The starting design is an antibody Fv that sits against a loop-rich face of the WSC domain of the Caenorhabditis briggsae xylosyltransferase sqv-6, touching it with both chains. All structures and binding outcomes described here come from computation, and none from experiment.

Target sequence: IDQRIGCFLDKKDARVLKEFEYKFPQSNSKSTCRKNCYKAGFLYYGLEFGLECFCGNDVANATEIDSGECRNYKCPGAEDEFCGGFNAVEIFRTD

Starting design: VH: QVQLVQSGAEVKKPGASVKVSCKAFGYNFNSYPIHWVRQAPGQGLEWVGWIYRDPDNTNYAQKFQGRVTMTRDTSISTAYMELSRLRSDDTAVYYCARLSPSGNDEEIWGQGTMVTVSS VL: DIQMTQSPSSVSASVGDRVTIACRASESVSVIVNWYQQRPGKAPQLLIYAATKLQSGVPSRFSGSGSGTDFTLTINSLQPEDFATYYCQQYNDGTWTFGGGTKLEIK

This is the structural model for those sequences.
């Protein structure tokens, strides 16, 4: 069960989840990003722009945007999933 | 059907400006960036930049900084690219496109707009 | 901006031949490289993404390889419909830079 937090505005100079970034151009998915952020010890994972995976521990002060903005790019690792949007990060808990 | 439809060909003199339009159909225009890519006759593809959401959220190739302005009007699902201080080597077909970071997503290209700059 | 240097600029080959096109990035772009096919008078079409993965509907005679700075597109058993210009393209740094193109002519 995915523990979704929401869809948030996410620009390069003001990332919501700013502790770590993975790029998975071939395998990004909810499970890939969650697994890697969890193993690295982070509370949240975020999917963006299809291939981007962000990890972090804090979502405070994030600007929530319409959930549809995070369903614009399919996940390379799971064609039936969406991996966020352009400057739009969908955030979940890792646990 | 999903498509991008561009304005017609333009003939301009050096020093003038040109503004090309790109209207989107069949998808949520607001949720994707619009890229502009040009191609001079017999030459390769050259990325000009992208615009997403706000007029201030743009990214231009270094070569075009200070001469290009990208805007959009979301009420009519239309993007614009304006290129100023035109010179003869700006003669090209200008494409708008919705590009994709991966092959899972559909890429959409406009039909292209020929801009001819001649003295 | 990251620059993509593509070679050769043109190649002439026969149906059935194997053709290899190279692309070099001015700095590492990991595997964040696409290959496009453009037929005369048409907009470009995505052929390969993530350096090695075929876009849906692309014949298996096309393949991509490489990571970091050096990338290759290979066409095995060239077909008449493969007459086109091919471009590599990177977007690792948020700019979308194309190579100079390789025009493939069928003898």
């Amino acid at each position: 069960i995915d523990q979704r937090i929401g869809c948030f505005l996410d620009k390069k100079d003001a990332r919501v989840l700013k502790e770590f970034e993975y790029k998975f151009p071939q395998s990004n998915s909810k499970s890939t990003c969650r697994k890697n952020c969890y193993k690295a010890g982070f509370l949240y994972y975020g999917l963006e722009f299809g291939l981007e995976c962000f990890c972090g521990n804090d979502v405070a002060n994030a600007t929530e945007i319409d959930s549809g903005e995070c369903r614009n790019y399919k996940c390379p690792g799971a064609e039936d999933e969406f991996c966020g949007g352009f400057n739009a990060v969908e955030i979940f808990r890792t646990d | 059907q999903v498509q991008l439809v561009q304005s017609g060909a333009e003939v301009k003199k050096p020093g003038a400006s040109v503004k090309v339009s790109c209207k989107a159909f069949g998808y949520n225009f607001n949720s994707y960036p619009i890229h502009w890519v040009r191609q001079a006759p017999g030459q390769g593809l050259e990325w000009v930049g992208w615009i997403y959401r706000d007029p201030d959220n743009t990214n231009y190739a270094q070569k075009f900084q200070g001469r290009v302005t990208m805007t959009r009007d979301t009420s009519i699902s239309t993007a614009y690219m304006e290129l100023s201080r035109l010179r003869s080597d700006d003669t090209a077909v200008y494409y708008c496109a919705r590009l994709s970071p991966s092959g899972n997503d559909e890429e959409i290209w406009g039909q292209g707009t020929m801009v001819t700059v001649s003295s | 901006d990251i620059q993509m240097t593509q070679s050769p600029s043109s190649v002439s080959a026969s149906v059935g031949d194997r053709v290899t096109i190279a692309c070099r990035a001015s700095e590492s772009v990991s595997v964040i490289v696409n290959w496009y096919q453009q037929r005369p008078g048409k907009a470009p079409q995505l052929l390969i993404y993530a350096a090695t993965k075929l876009q849906s509907g692309v014949p298996s005679r096309f393949s991509g390889s490489g990571s970091g700075t050096d990338f290759t597109l290979t066409i095995n058993s060239l077909q008449p419909e493969d007459f086109a210009t091919y471009y590599c393209q990177q977007y690792n740094d948020g700019t979308w830079t194309f190579g100079g193109g390789t025009k493939l002519e069928i003898k």

Binder residues carry the prefix H: (heavy) or L: (light), and target residues have none. Numbering is sequential along each chain and follows no antibody scheme.

H:Pro33, H:Trp50 and H:Tyr52 gather around the target's Phe86, while H:Ser31 and H:Arg53 engage Glu69. H:Tyr32 lies against Asn72 and Tyr73, H:Pro101 meets Phe49 and Tyr73, and H:Asn104 and H:Asp105 hydrogen bond to the backbone of Cys75 and Lys74, respectively. CDR-L1 and CDR-L2 cover Pro25 and Gln26, and CDR-L3 reaches Lys23, Phe49 and Leu51. Each candidate is made from, and ranked against, the best variant so far, called the working design.

L:Gly94Tyr is predicted to bind far better than the starting design. The glycine in CDR-L3 has no steady contact with the target, whereas the tyrosine rests against Glu52 and hydrogen bonds to it. A ring tipped with a hydroxyl probably suits this site because it can span the gap and donate a bond to the carboxylate. The mutation is carried forward.

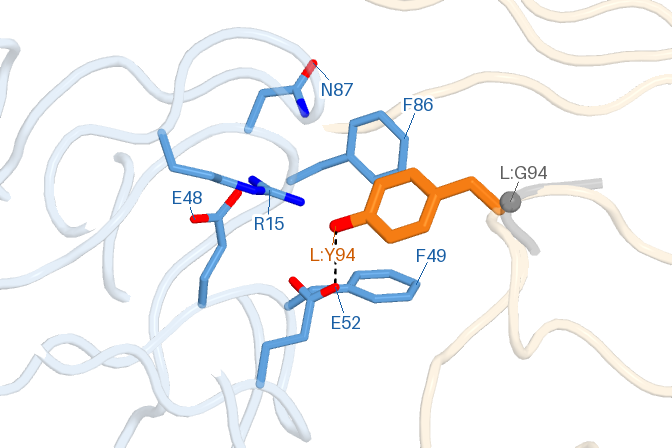
L:Gly94Tyr near Arg15, Phe49 and Glu52, with the old residue in gray, the new side chain in orange and target residues in blue. Here and below, any dashes link polar atoms that lie close in one sampled model; a bond that most other predictions lack is treated as absent in the text.

H:Asp105Tyr, in CDR-H3, is expected to be a much weaker binder. The aspartate lies against Tyr73 and Lys74 and bonds to the Lys74 backbone, but the tyrosine contacts Asn72 instead. The pose shifts, and hydrogen bonds from H:Ser31 to Glu69 and from H:Tyr32 to Asn72 disappear. This wider rearrangement may account for the penalty, and the aspartate stays.

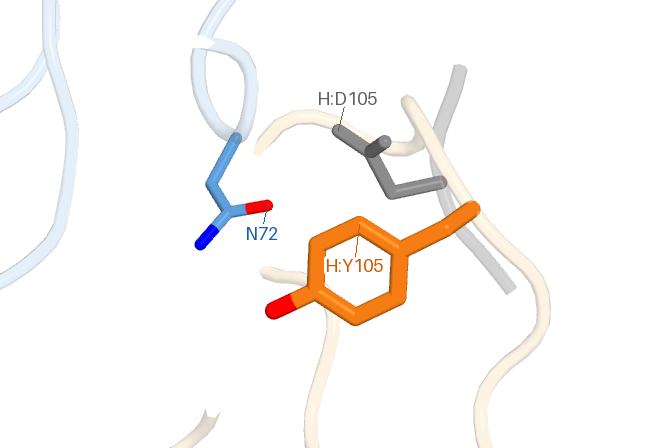
H:Asp105Tyr beside Asn72, with the old binder laid onto the new pose.

H:Tyr52Phe is computed to be favorable. This CDR-H2 ring still lies against Phe86 and Asn87, although without its hydroxyl it no longer bonds to the Phe86 backbone. The contacts alone do not explain the gain; possibly that bond does not repay the cost of taking the hydroxyl out of water. The phenylalanine joins the working design.

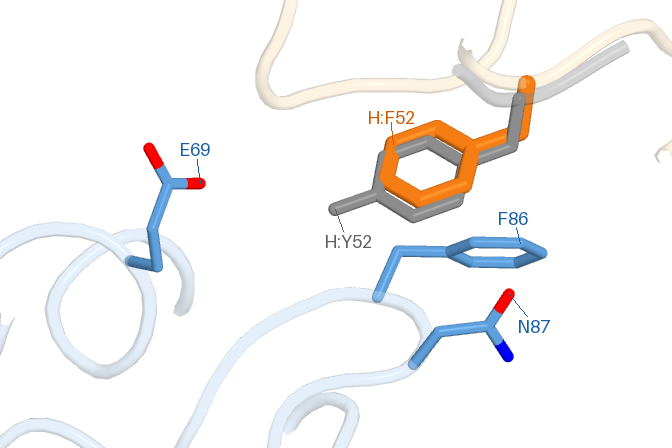
H:Tyr52Phe with Glu69, Phe86 and Asn87.

L:Trp96Tyr is predicted to be neutral. The smaller ring in CDR-L3 only grazes Phe49, on which the tryptophan rests, and L:Tyr91 loses contact with Phe49 and Leu51. New polar contacts elsewhere, including a salt bridge from L:Asp93 to Lys23, may offset the lost packing. The candidate is not adopted.

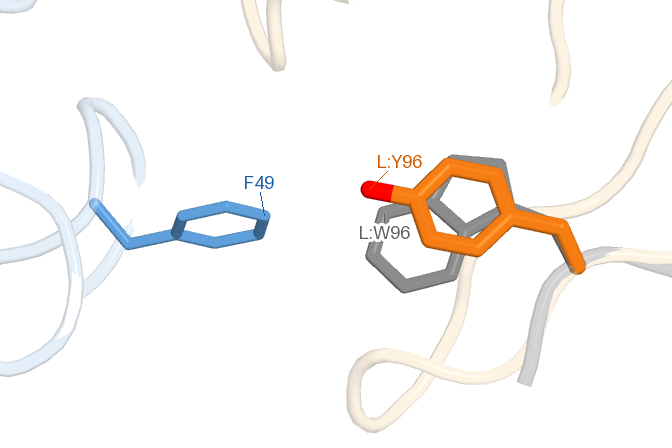
L:Trp96Tyr next to Phe49.

A candidate combining L:Val31Ser, L:Thr52Asn and L:Trp96Tyr is predicted to bind better. In CDR-L1, the valine's contact with Pro25 gives way to a faint touch on Pro25 and Gln26. In CDR-L2, the asparagine preserves a hydrogen bond to Gln26. L:Tyr96 again only grazes Phe49, and the same polar contacts appear: L:Asp93 with Lys23, H:Ser102 with the Lys74 backbone, and L:Lys53 with the Pro76 backbone. Since L:Trp96Tyr alone is neutral, the gain seems to involve the other mutations or the combination, but none can be singled out. All three are carried forward.

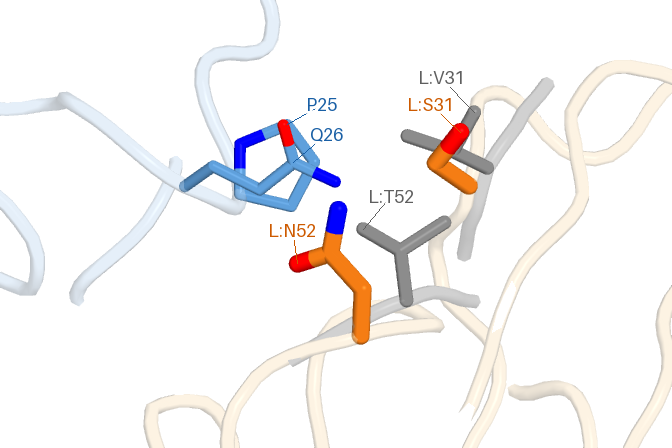
L:Val31Ser and L:Thr52Asn with Pro25 and Gln26.

With H:Tyr32Ser, the design is less likely to bind, by the model. The CDR-H1 tyrosine covers Asn72 and Tyr73 and hydrogen bonds to Asn72, while the short serine scarcely reaches Tyr73. H:Ser31 also trades its bond to Glu69 for one to Asn72. Loss of the ring's broad surface is the likely cost, and the tyrosine is retained.

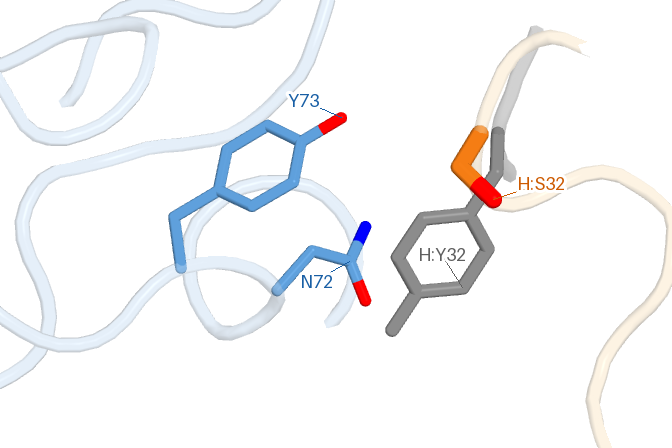
H:Tyr32Ser beside Asn72 and Tyr73.

L:Lys53Arg leaves predicted binding about the same. Either basic side chain at this CDR-L2 position hydrogen bonds to the backbones of Gln26 and Pro76, although the arginine loses the lysine's packing against Gln26. Both are long donors suited to backbone carbonyls, which may make them interchangeable. The working design keeps the lysine.

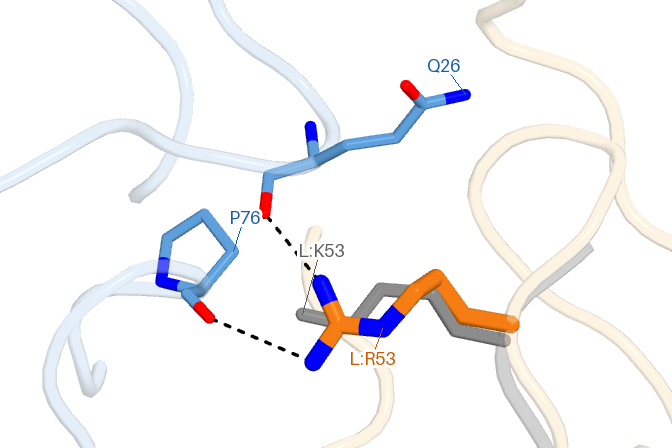
L:Lys53Arg with Gln26 and Pro76.

H:Asp105Phe is computed to be neutral and is not kept. The hydrogen bond to the Lys74 backbone is replaced by packing against Tyr73, apparently an even trade. Elsewhere, H:Tyr32 and H:Ser102 lose hydrogen bonds and L:Asp93 gains a salt bridge to Lys12. Ring size alone therefore cannot explain the result for H:Asp105Tyr, which may reflect its hydroxyl or the earlier design in which it is tested.

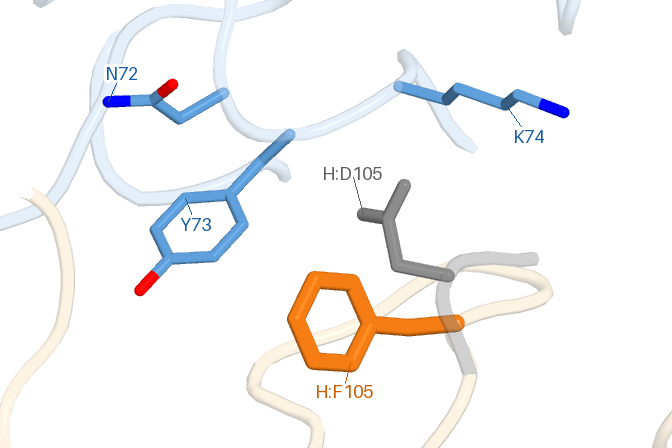
H:Asp105Phe near Asn72, Tyr73 and Lys74.

Together, H:Asn30Thr, L:Asn52Ile and L:Lys53Arg are predicted to be neutral. Neither residue at the CDR-H1 position makes steady contact with the target. The isoleucine leans against Gln26 where the asparagine hydrogen bonds to it, and the arginine maintains the backbone bonds to Gln26 and Pro76. Gln26 thus seems to accept a polar or a nonpolar neighbor. The working design is unchanged.

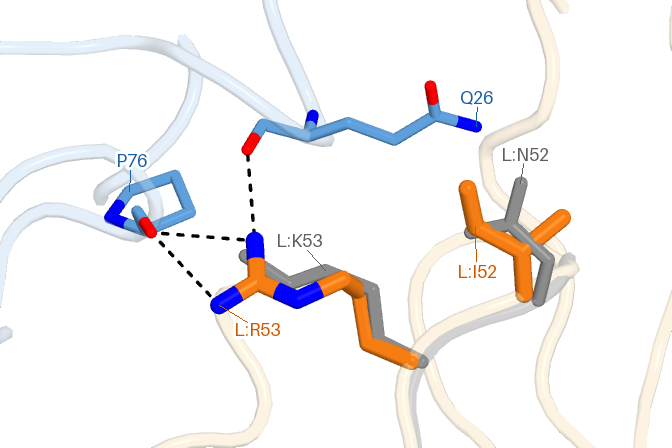
L:Asn52Ile and L:Lys53Arg with Gln26 and Pro76.

H:Pro101Trp is predicted to be strongly deleterious. The CDR-H3 proline fits against Phe49 and Tyr73. The tryptophan keeps these partners, adds Gly50, Leu51 and Pro76, and bonds to the Phe49 backbone, but H:Ser31, H:Tyr32 and H:Ser102 lose their hydrogen bonds to Glu69, Asn72 and Lys74. The indole may wedge the surfaces apart, or the loop may need proline's rigidity. The proline stays.

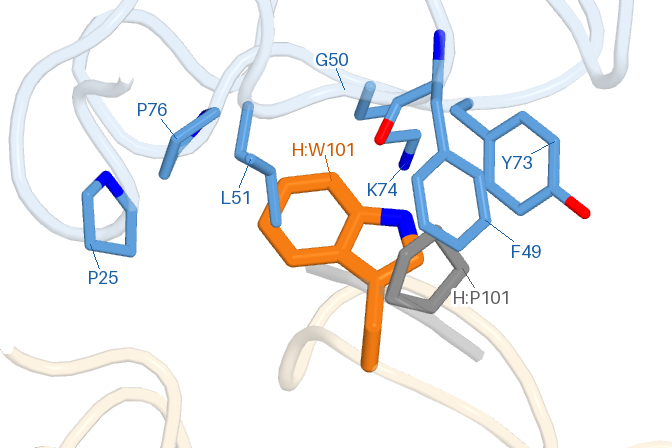
H:Pro101Trp among Phe49, Gly50, Leu51, Tyr73 and Pro76.

The candidate carrying H:Arg53Lys, H:Ser102Trp and L:Asp93Gln is predicted to bind far worse and is set aside. The lysine preserves the salt bridge to Glu69. The tryptophan gives up the serine's bond to the Lys74 backbone for one to the Phe49 backbone and presses on Phe49, Gly50 and Leu51, while the uncharged glutamine loses the salt bridge to Lys23. H:Pro101 also parts from Tyr73. Crowding like that proposed for H:Pro101Trp is plausible, but its effect cannot be separated from the other mutations.

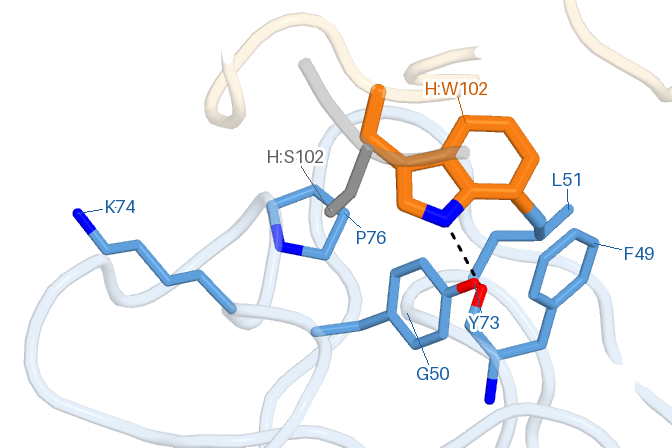
H:Ser102Trp near Phe49, Gly50, Leu51 and Lys74.

L:Ala50Tyr is computed to be highly unfavorable. The CDR-L2 alanine sits against Pro25 and Gln26, with its backbone bonded to Gln26. The tyrosine keeps that bond and extends to Leu51 and Pro76, yet H:Ser102 and H:Asp105 release the Lys74 backbone and L:Asn52 loses its bond to Gln26. The ring probably fits only by displacing its neighbors, and the alanine is retained.

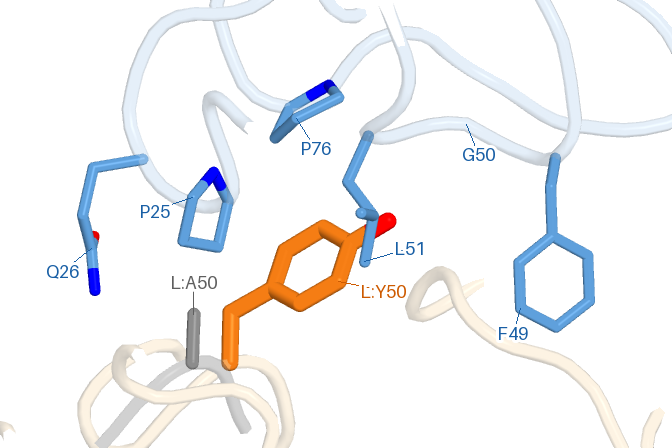
L:Ala50Tyr with Pro25, Gln26, Leu51 and Pro76.

H:Asp105Leu is expected to bind about as well as the working design. Like phenylalanine, leucine exchanges the Lys74 backbone bond for contact with Tyr73, and hydrogen bonds from H:Ser31, H:Tyr32 and H:Ser102 are lost as well. The position evidently does not require a charge. Because the same bonds vanish with H:Pro101Trp, their loss alone is unlikely to explain that large penalty. The leucine is not adopted.

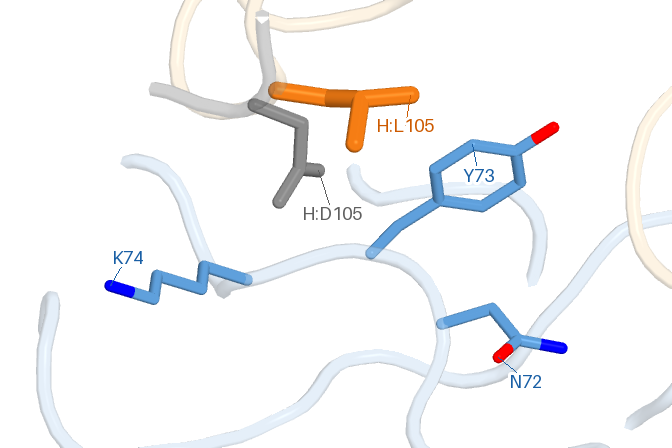
H:Asp105Leu beside Asn72, Tyr73 and Lys74.

Combining H:Tyr32Phe, L:Ser31Gly and L:Lys53Arg makes no clear difference to predicted binding. The phenylalanine loses the hydrogen bond to Asn72 but still covers Asn72 and Tyr73. The glycine gives up only marginal contacts, and the arginine bonds to the backbone of Gln26 but not of Pro76. Set beside H:Tyr32Ser, this suggests that the ring matters more than its hydroxyl, although the accompanying mutations limit the comparison. None is carried forward.

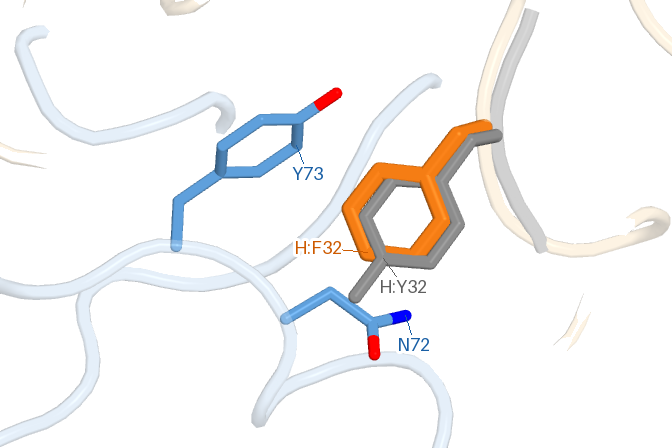
H:Tyr32Phe next to Asn72 and Tyr73.

H:Ser102Gly, L:Asn52Thr and L:Tyr94Glu together are expected to give a weaker binder. The glycine loses the Lys74 backbone bond, while the threonine still bonds to Gln26. In the working design, L:Tyr94 contacts Lys12, Phe49 and Glu52 and hydrogen bonds to Arg15 and Glu52; the glutamate retains only Lys12. Removing the ring and placing an acid near Glu52 is a plausible cause, though this candidate does not isolate it. The mutations are dropped.

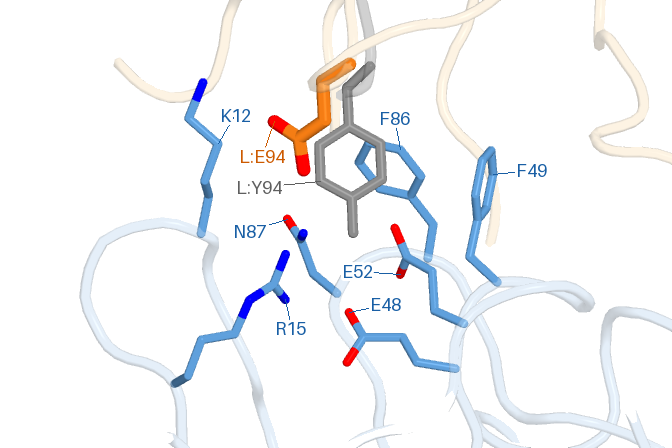
L:Tyr94Glu near Lys12, Arg15, Phe49 and Glu52.

By the model, L:Ile32Phe is much less likely to bind. The CDR-L1 isoleucine nestles against Pro25 and Leu51, whereas the phenylalanine keeps Leu51 but leaves Pro25 for Lys23. Hydrogen bonds from H:Tyr32, H:Ser102 and L:Lys53 are also lost. Both residues are hydrophobic, so the ring's size or flat shape is the probable difficulty. The isoleucine remains.

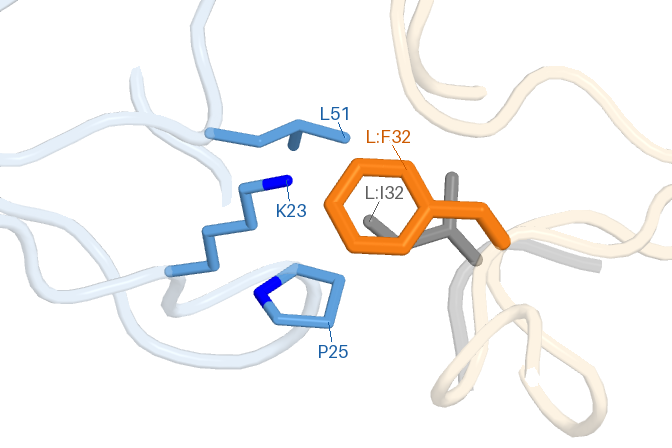
L:Ile32Phe with Lys23, Pro25 and Leu51.

L:Ser31Tyr is predicted to be neutral. The tyrosine settles against Gln26, which the serine only brushes, while L:Ile32 loses Leu51 and the bonds from H:Ser102 to Lys74 and from L:Lys53 to Pro76 disappear. The position appears to have room for a large side chain without profiting from it, and the serine stays.

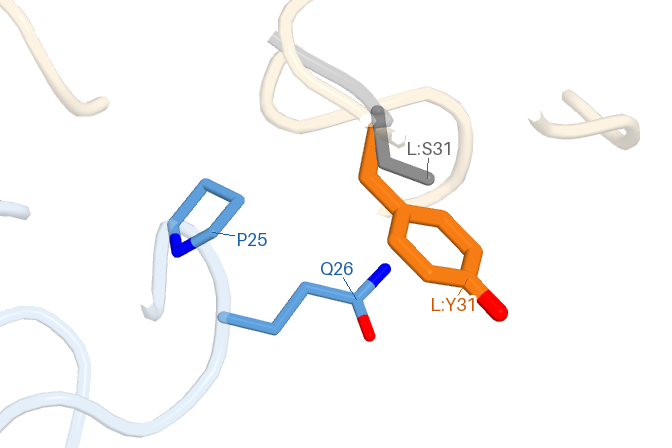
L:Ser31Tyr beside Pro25 and Gln26.

The best design overall carries H:Tyr52Phe, L:Val31Ser, L:Thr52Asn, L:Gly94Tyr and L:Trp96Tyr. It is predicted to bind far better than the starting design, and its interface is modelled with confidence.

Final design: VH: QVQLVQSGAEVKKPGASVKVSCKAFGYNFNSYPIHWVRQAPGQGLEWVGWIFRDPDNTNYAQKFQGRVTMTRDTSISTAYMELSRLRSDDTAVYYCARLSPSGNDEEIWGQGTMVTVSS VL: DIQMTQSPSSVSASVGDRVTIACRASESVSSIVNWYQQRPGKAPQLLIYAANKLQSGVPSRFSGSGSGTDFTLTINSLQPEDFATYYCQQYNDYTYTFGGGTKLEIK

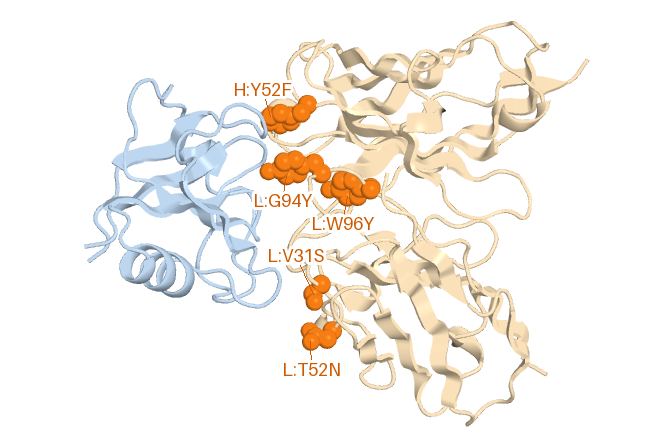
The final complex, with the target in pale blue, the binder in pale orange and side chains that differ from the start as orange spheres.

Against this target, the predictions favor aromatic rings at particular sites. L:Tyr94 gives the largest gain, with a ring that meets Phe49 and a hydroxyl suited to Arg15 and Glu52. H:Phe52 is preferred to tyrosine against Phe86 and Asn87, alongside H:Pro33 and H:Trp50. At H:Tyr32, a ring covering Asn72 and Tyr73 is favored, and its hydroxyl appears optional.

Around these, the best design pairs H:Arg53 with Glu69 and L:Asp93 with Lys23, and offers hydrogen bonds to Gln26 and the backbones of Lys74 and Pro76, although neither salt bridge is tested alone. L:Ser31, L:Asn52 and L:Lys53 appear tolerant of substitution, and H:Asp105 can give way to leucine or phenylalanine, while tyrosine there ranks far worse in the background tested.

Near Pro25, Phe49 and Leu51, the predictions favor keeping the compact H:Pro101, L:Ala50 and L:Ile32, and less certainly H:Ser102. Large aromatic replacements at these positions are best avoided, since predicted binding falls sharply even when the new side chain touches more of the target.